Mutating a nanobody against a glutaredoxin family protein

The target, a glutaredoxin family protein from an Acidimicrobiia bacterium: MMVDRPYVELITKDNCPLCESGADTLRRATSKFKIDIREIDIFDDDDIYDAYSTRVPVVLAPNGSVIDEGKLSQAKLTPALLRLKVSG

The starting nanobody: QWQLVESGGGLVQAGGSLRLSCTASGFTSDYDLMGWYRQTAGNEREWVAFIHPNGRTFYADSVKGRFTISRDNAKNTVYLQMNSLKPEDTAVYYCATVETLGDRDKIYWGQGTPVTVSS

Structure prediction before any mutation:
């Protein structure tokens, strides 16, 4: 029986210091739970750009729900990451 | 109205042990996760351990093998047994509960209990 690894999506852009620090925060939080990060650049998709370009960085659950955005916080990220791990 | 009451903090020498308790009182909905964070001055709160209602436990890497989280459902209480304490464990420890409201989480915090580990 195959077990898919849980993942989150990080909506981001280049030349964004808040996005860079957010990515570091997310890596620290996800490494503890073996959760994959899938990065999406806002310039790669018009719908992503329209939804998130002023809100980056944004962390999405696989169902599209926003886990955290802006100044990312391990405290806010951790419960959602644990939930992904438990339900998987 | 939710109340989380922590106890068990104090001063202990390196290598020692402490047991923290957190009793949830008040109402209402089932909790998703209950556990512990800690905070040092000038830093964000750092996650330490969670216990899920199904009994599964989760630990930060820095405390694995030294800390054990457990619960007593009859008393609505979680415990954090902290063994082999190090000066780096010095912090204010906060009990936390996580409640899912719609598709977002709400974290409820206790008042904090200080733990000091002297070398």
């Amino acid at each position: 029986m195959m077990v898919d690894r849980p993942y989150v999506e990080l909506i981001t852009k280049d030349n964004c210091p808040l996005c860079e620090s957010g990515a570091d925060t997310l890596r620290r939080a996800t490494s503890k739970f073996k959760i994959d990060i899938r990065e999406i650049d806002i310039f790669d998709d018009d719908d992503i750009y329209d939804a998130y370009s002023t809100r980056v960085p944004v962390v999405l659950a696989p169902n599209g729900s926003v886990i955290d955005e802006g100044k990312l916080s391990q405290a806010k990220l951790t419960p959602a990451l644990l939930r992904l791990k438990v339900s998987g | 109205q939710w109340q989380l009451v922590e106890s068990g903090g104090g001063l202990v020498q390196a290598g020692g042990s402490l047991r923290l308790s957190c009793t949830a009182s008040g109402f209402t909905s089932d909790y998703d996760l209950m556990g512990w964070y800690r905070q040092t001055a000038g830093n964000e709160r750092e996650w330490v351990a969670f216990i899920h209602p199904n009994g599964r436990t989760f630990y930060a890497d820095s405390v694995k093998g030294r800390f054990t989280i457990s619960r007593d459902n009859a008393k609505n209480t979680v415990y954090l047994q902290m063994n082999s304490l190090k000066p780096e464990d010095t912090a204010v420890y906060y009990c936390a509960t996580v409640e899912t409201l719609g598709d977002r989480d709400k974290i409820y915090w206790g008042q904090g209990t200080p733990v000091t580990v002297s070398s």

The site includes a helical stretch of the target from Ala75 to Val86, where nonpolar Pro79, Ala80 and Leu82 mix with positively charged Lys76, Arg83 and Lys85. Nearby lie the strand residues Ala61, Ser65, Val66, Ile67 and Glu69. Residues are numbered sequentially along each chain, and every mutation is in the nanobody, whose binding loops are CDR1, CDR2 and CDR3.

All structures and binding effects here are computed, not measured. The starting nanobody, which the model cannot place reliably on the target, is the first working design.

1. What happens with arginine in place of Asp32, in CDR1? Result: the mutation is predicted to be deleterious and is dropped. It reverses a charge, but neither version has a dependable pose, so contacts cannot explain the difference.

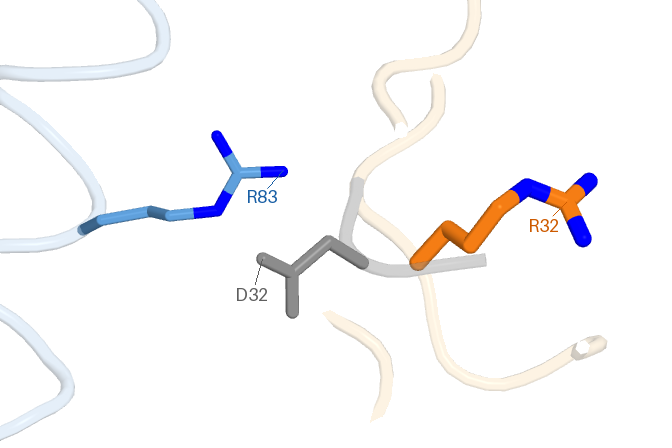
Arginine (orange) in place of Asp32 (gray), with target Arg83 (blue). Each close-up shows one of several predicted models, with close polar atoms joined by dashes; the text goes by what most predictions agree on, which may be fewer bonds.

2. What about glycine in place of Asp103, in CDR3? Result: the modelled interface improves, and this becomes the working design. The nanobody now takes a definite position, with Gly103 grazing target Val66. Shedding a charge or gaining backbone freedom may let the loop approach the strand.

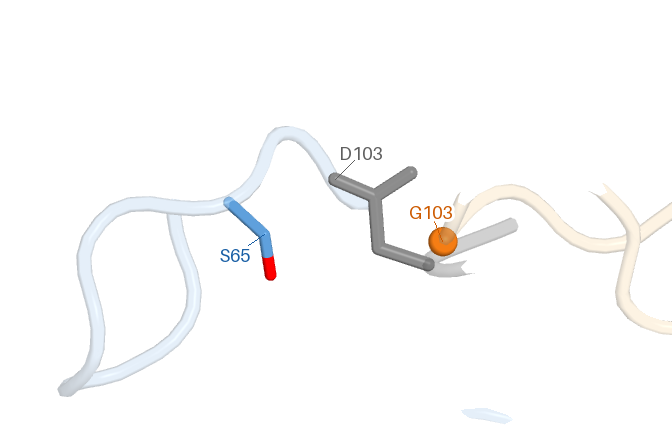
Glycine in place of Asp103, with target Ser65.

3. How do isoleucine in place of Phe58 (CDR2) and leucine in place of Thr100 (CDR3) fare? Result: predicted affinity is lower, and neither is kept. Phe58 rests against target Leu82 and Val86, while Thr100 brushes target Arg83. The mutant can no longer be placed with confidence, and either mutation could be responsible.

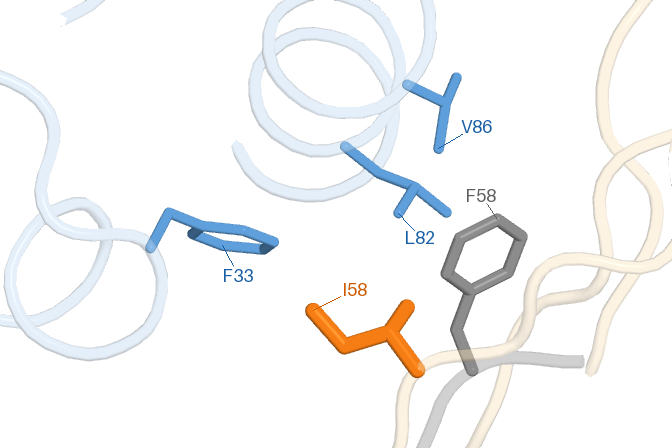
Isoleucine in place of Phe58, with target Phe33, Leu82 and Val86.

4. What does phenylalanine in place of His52, in CDR2, do? Result: the mutant is predicted to bind better and becomes the working design. Histidine makes no lasting contact, whereas phenylalanine lies against target Leu82, Arg83 and Val86. A nonpolar ring probably suits this patch of two aliphatic side chains and arginine's hydrocarbon stem.

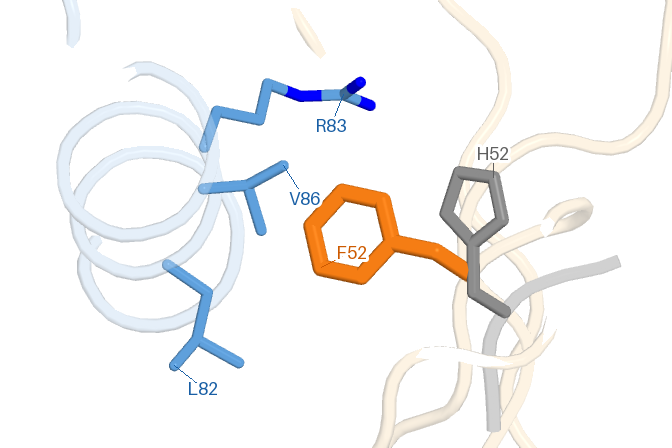
Phenylalanine in place of His52, with target Leu82, Arg83 and Val86.

5. What follows from glutamate in place of Asp32, tyrosine in place of Arg56 (CDR2) and threonine in place of Arg104 (CDR3)? Result: the modelled interface deteriorates, so the working design stands. Asp32's salt bridge to target Arg83 disappears, as does Arg104's to target Glu69. Tyr56 sits more firmly on target Val86, but nanobody Phe50 leaves target Thr78. The lost charge pairs are a plausible cause, though neither is tested alone.

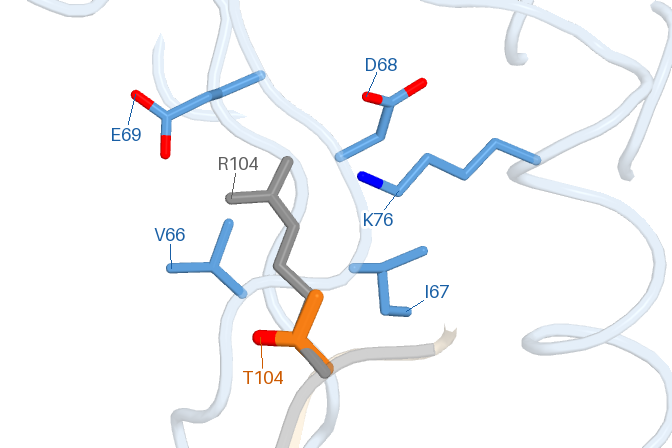
Threonine in place of Arg104, with target Val66, Ile67, Asp68, Glu69 and Lys76.

6. What is the effect of alanine in place of Phe58? Result: it is predicted to be neutral, and Phe58 stays. The ring covers target Leu82 and Val86, while alanine only just reaches Leu82, and nanobody Phe52 loses its contact with target Arg83. The ring at position 58 apparently contributes less than its contacts suggest.

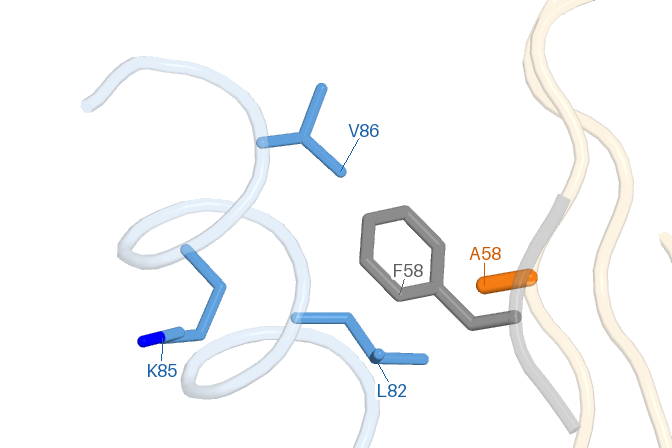
Alanine in place of Phe58, with target Leu82, Lys85 and Val86.

7. What about leucine in place of Val98 and tyrosine in place of Asp105, both in CDR3? Result: predicted affinity is higher, and both are carried forward. Leu98 keeps valine's contact with target Pro79 and adds Arg83. Position 105 trades a salt bridge with target Arg83 for packing against Ala61, Ser65, Ile67 and Ala80. The backbones of Tyr105 and Gly103 now hydrogen-bond to that of target Val66. This hold on the strand seems to outweigh the contacts lost by nanobody Trp47 and Phe50, although the two mutations cannot be credited separately.

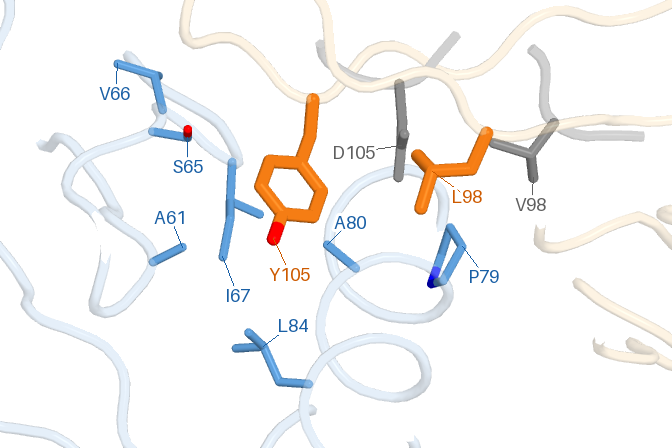
Tyrosine in place of Asp105 and leucine in place of Val98, with target residues including Val66, Ile67, Pro79 and Ala80.

8. How does a mutant fare with isoleucine in place of Phe50 (CDR2) and tryptophan in place of both Phe52 and Tyr105? Result: it is predicted to bind far worse and is discarded. Positions 50 and 52 keep their partners, and Trp105 even adds target Arg83, Leu84 and a hydrogen bond to Lys76. The contacts do not explain the loss, though the bulkier rings may fit less comfortably.

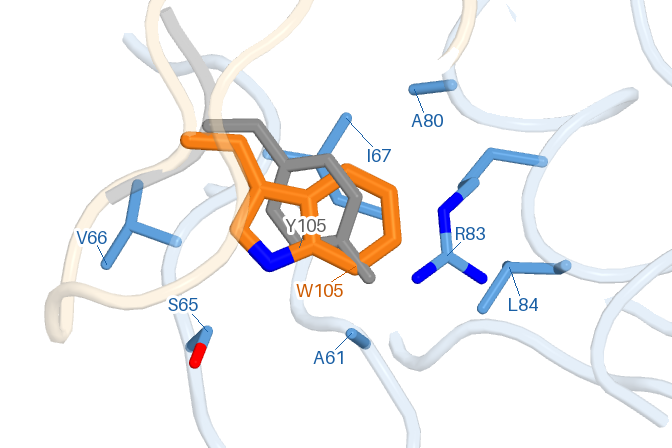
Tryptophan in place of Tyr105, with target residues including Ile67, Ala80, Arg83 and Leu84.

9. What happens with serine in place of Arg56, leucine in place of Arg104 and serine in place of Tyr105? Result: the modelled interface deteriorates sharply, and none is kept. Positions 104 and 105 disengage, giving up the salt bridge to target Glu69 and all of the tyrosine's contacts, while Ser56 only skims target Val86. New contacts from nanobody Trp47 and Trp109 apparently cannot compensate.

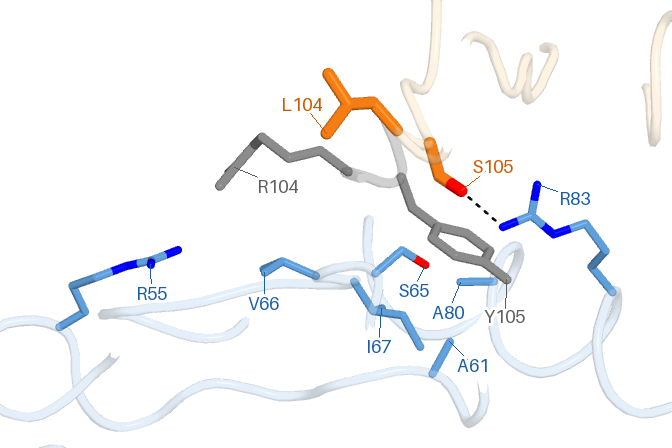
Serine in place of Tyr105 and leucine in place of Arg104, with target residues including Arg55, Ser65, Val66 and Ile67.

10. And tryptophan in place of Asn54 (CDR2) with leucine in place of Tyr105? Result: predicted affinity is much lower, so the working design is unchanged. Leu105 retains the backbone bond to target Val66 and the contacts with Ile67 and Ala80, but misses Ala61 and Ser65. Trp54 meets target Val86 more fully than asparagine does, while nanobody Phe52 loses target Leu82. Either loop could account for the drop.

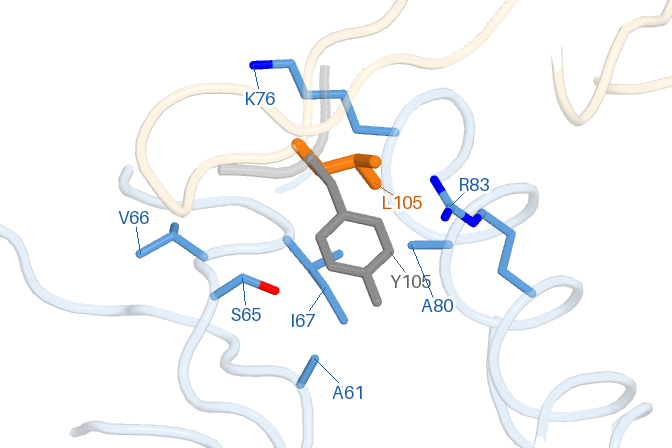
Leucine in place of Tyr105, with target residues including Ala61, Ser65, Ile67 and Ala80.

11. What does glycine in place of Glu99, in CDR3, do? Result: it is predicted to be beneficial and joins the working design. Neither residue touches the target consistently, so contacts offer no explanation. A change in the loop's flexibility or charge is one possibility.

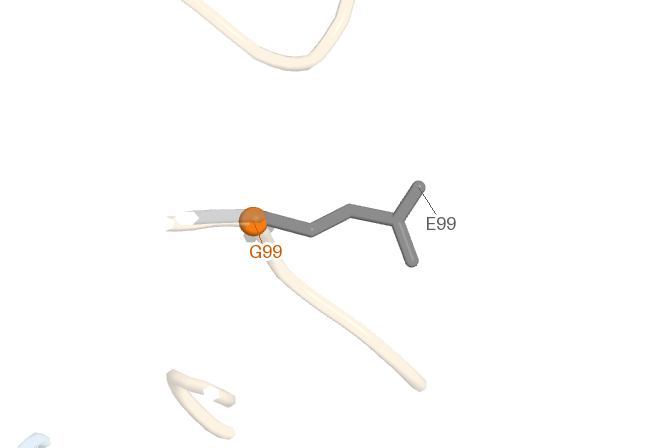
Glycine in place of Glu99, with no target residue near enough to draw.

12. What comes of asparagine in place of Pro53 (CDR2), valine in place of Thr100 and glutamate in place of Leu101 (both CDR3)? Result: the mutant is predicted to bind better, and all three are kept. Val100 lightly touches target Ser65 as well as Arg83, while positions 53 and 101 still lack a stable partner. So small a difference in contacts leaves the gain unexplained.

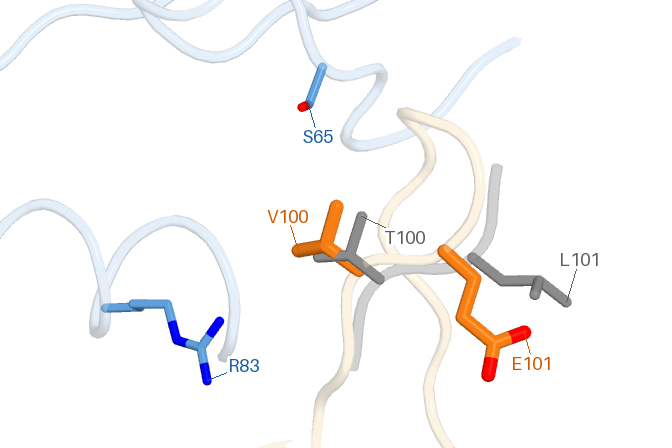
Valine in place of Thr100 and glutamate in place of Leu101, with target Ser65 and Arg83.

13. What about phenylalanine in place of Ser29, isoleucine in place of Tyr31 (both CDR1) and arginine in place of Gly102 (CDR3)? Result: the modelled interface improves, giving a new working design. None of these positions holds a target contact before or after. However, nanobody Leu98 now reaches target Ala80, and Tyr105 gains a backbone hydrogen bond to target Lys76, suggesting an indirect effect on how CDR3 sits.

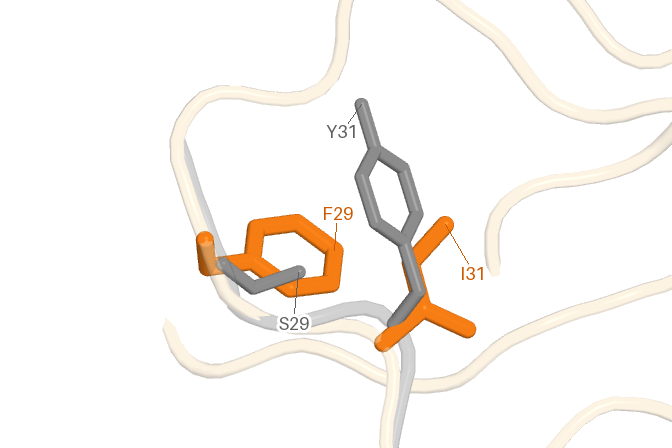
Phenylalanine in place of Ser29 and isoleucine in place of Tyr31, with no target residue near enough to draw.

14. How do serine in place of Phe50, valine in place of Leu98 and tyrosine in place of Ile107 (CDR3) fare? Result: predicted affinity is about the same, and they are not adopted. Ser50 lets go of target Pro79 and scarcely reaches Leu82, while Val98 loses target Ala80 and a backbone hydrogen bond to Arg83. Tyr107 adds target Pro79 and hydrogen bonds to the backbone of Ile67 and Lys76. Elsewhere the nanobody gains packing but loses the salt bridges of its Asp32 and Asp61, so gains and losses may cancel.

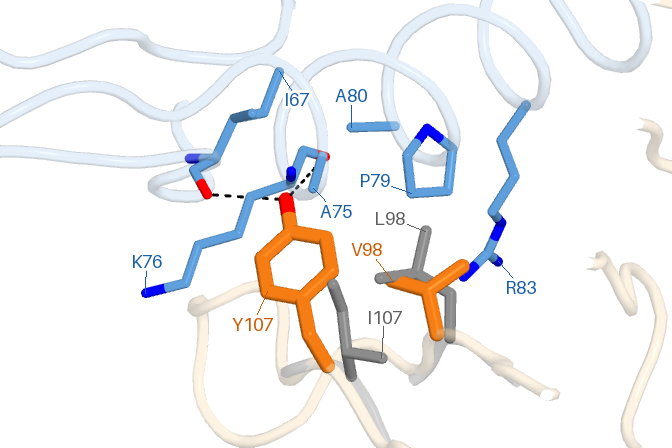
Tyrosine in place of Ile107 and valine in place of Leu98, with target residues including Ile67, Lys76, Pro79 and Arg83.

15. What is the effect of leucine in place of Phe52? Result: it is predicted to be strongly deleterious, and Phe52 stays. Of target Leu82, Arg83 and Val86, leucine reaches only the last. Nanobody Phe58 and Leu98 also lose interactions, although Ile107 gains target Pro79. Being nonpolar seems insufficient here, and the ring's reach and flat shape probably matter.

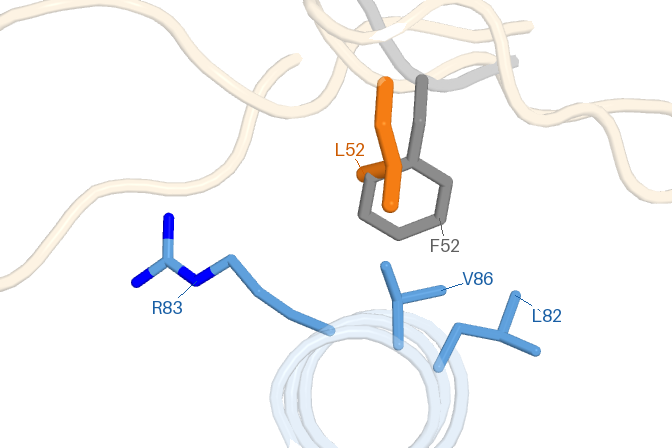
Leucine in place of Phe52, with target Leu82, Arg83 and Val86.

16. What happens with tryptophan in place of both Phe50 and Phe52, plus phenylalanine in place of Tyr105? Result: the mutant is predicted to bind much worse and is set aside. Trp50 keeps the same partners, Trp52 loses target Leu82, and Phe105 retains tyrosine's packing but not the backbone hydrogen bond to target Lys76. Trp52 also appears in mutant 8, which makes it a suspect without isolating it.

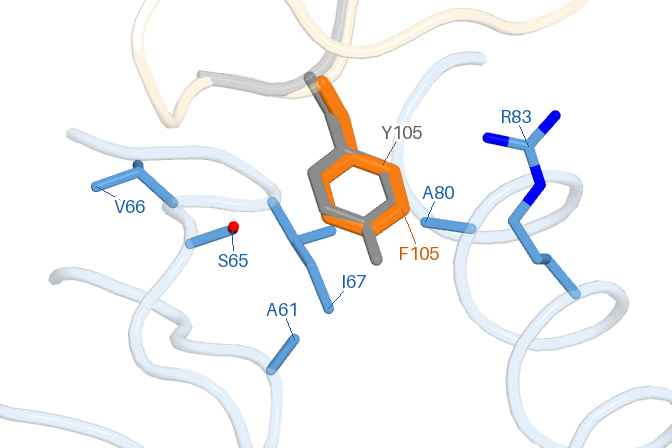
Phenylalanine in place of Tyr105, with target residues including Ala61, Ser65, Ile67 and Ala80.

17. What does arginine in place of Phe50 do? Result: predicted affinity is far lower, and the mutation is rejected. Phe50 lies against target Pro79 and Leu82, but with arginine the model finds no convincing placement for the nanobody. Burying a long, charged side chain against that nonpolar surface is probably costly.

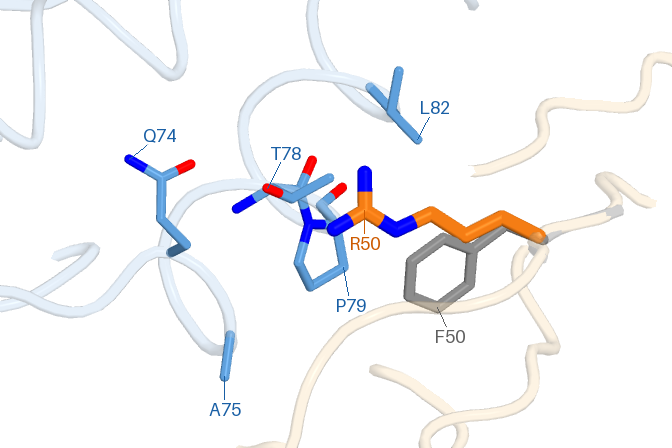
Arginine in place of Phe50, overlaid on the working design's pose, with target residues including Thr78, Pro79 and Leu82.

18. And leucine in place of Phe50? Result: the modelled interface is about as good as before, and Phe50 is retained. Leucine keeps target Pro79 but loses Leu82, suggesting that a smaller nonpolar side chain suffices here, unlike at position 52.

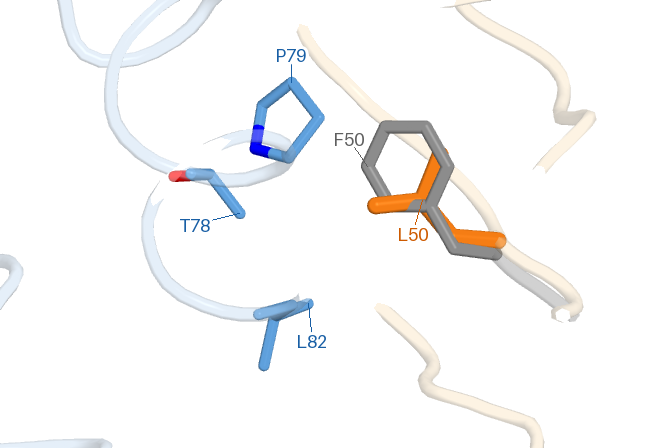
Leucine in place of Phe50, with target Thr78, Pro79 and Leu82.

The best design overall is mutant 13, which accumulates the mutations from mutants 2, 4, 7, 11, 12 and 13. It has a confidently modelled interface and is predicted to bind far better than the starting nanobody.

Its sequence: QWQLVESGGGLVQAGGSLRLSCTASGFTFDIDLMGWYRQTAGNEREWVAFIFNNGRTFYADSVKGRFTISRDNAKNTVYLQMNSLKPEDTAVYYCATLGVERGRYKIYWGQGTPVTVSS

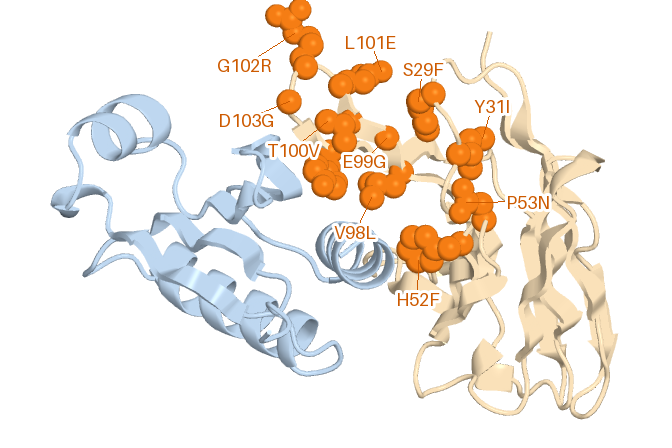
The final complex, with the target in pale blue, the nanobody in pale orange and side chains that differ from the start as orange spheres.

What does this target want from a binder? On its helix, the predictions favor well-fitted nonpolar side chains. The clearest case is nanobody Phe52, spanning target Leu82, Arg83 and Val86. Phenylalanine or leucine at position 50 covers target Pro79, as does the nanobody's Leu98, while the ring at position 58 appears dispensable.

Along the strand, they favor a CDR3 with glycine at 103 and tyrosine at 105, both bonding to the backbone of target Val66. Complementary charges accompany this packing, with nanobody Asp32, Asp61 and Arg104 paired to target Arg83, Lys32 and Glu69, respectively. Loop positions away from the target also deserve attention, as Gly99 shows.

The predictions argue against arginine at nanobody positions 32 and 50, and against leucine or histidine at 52. Tryptophan at 52 and replacements for Arg104 or Tyr105 also look risky, although that evidence comes only from mutants carrying several mutations at once.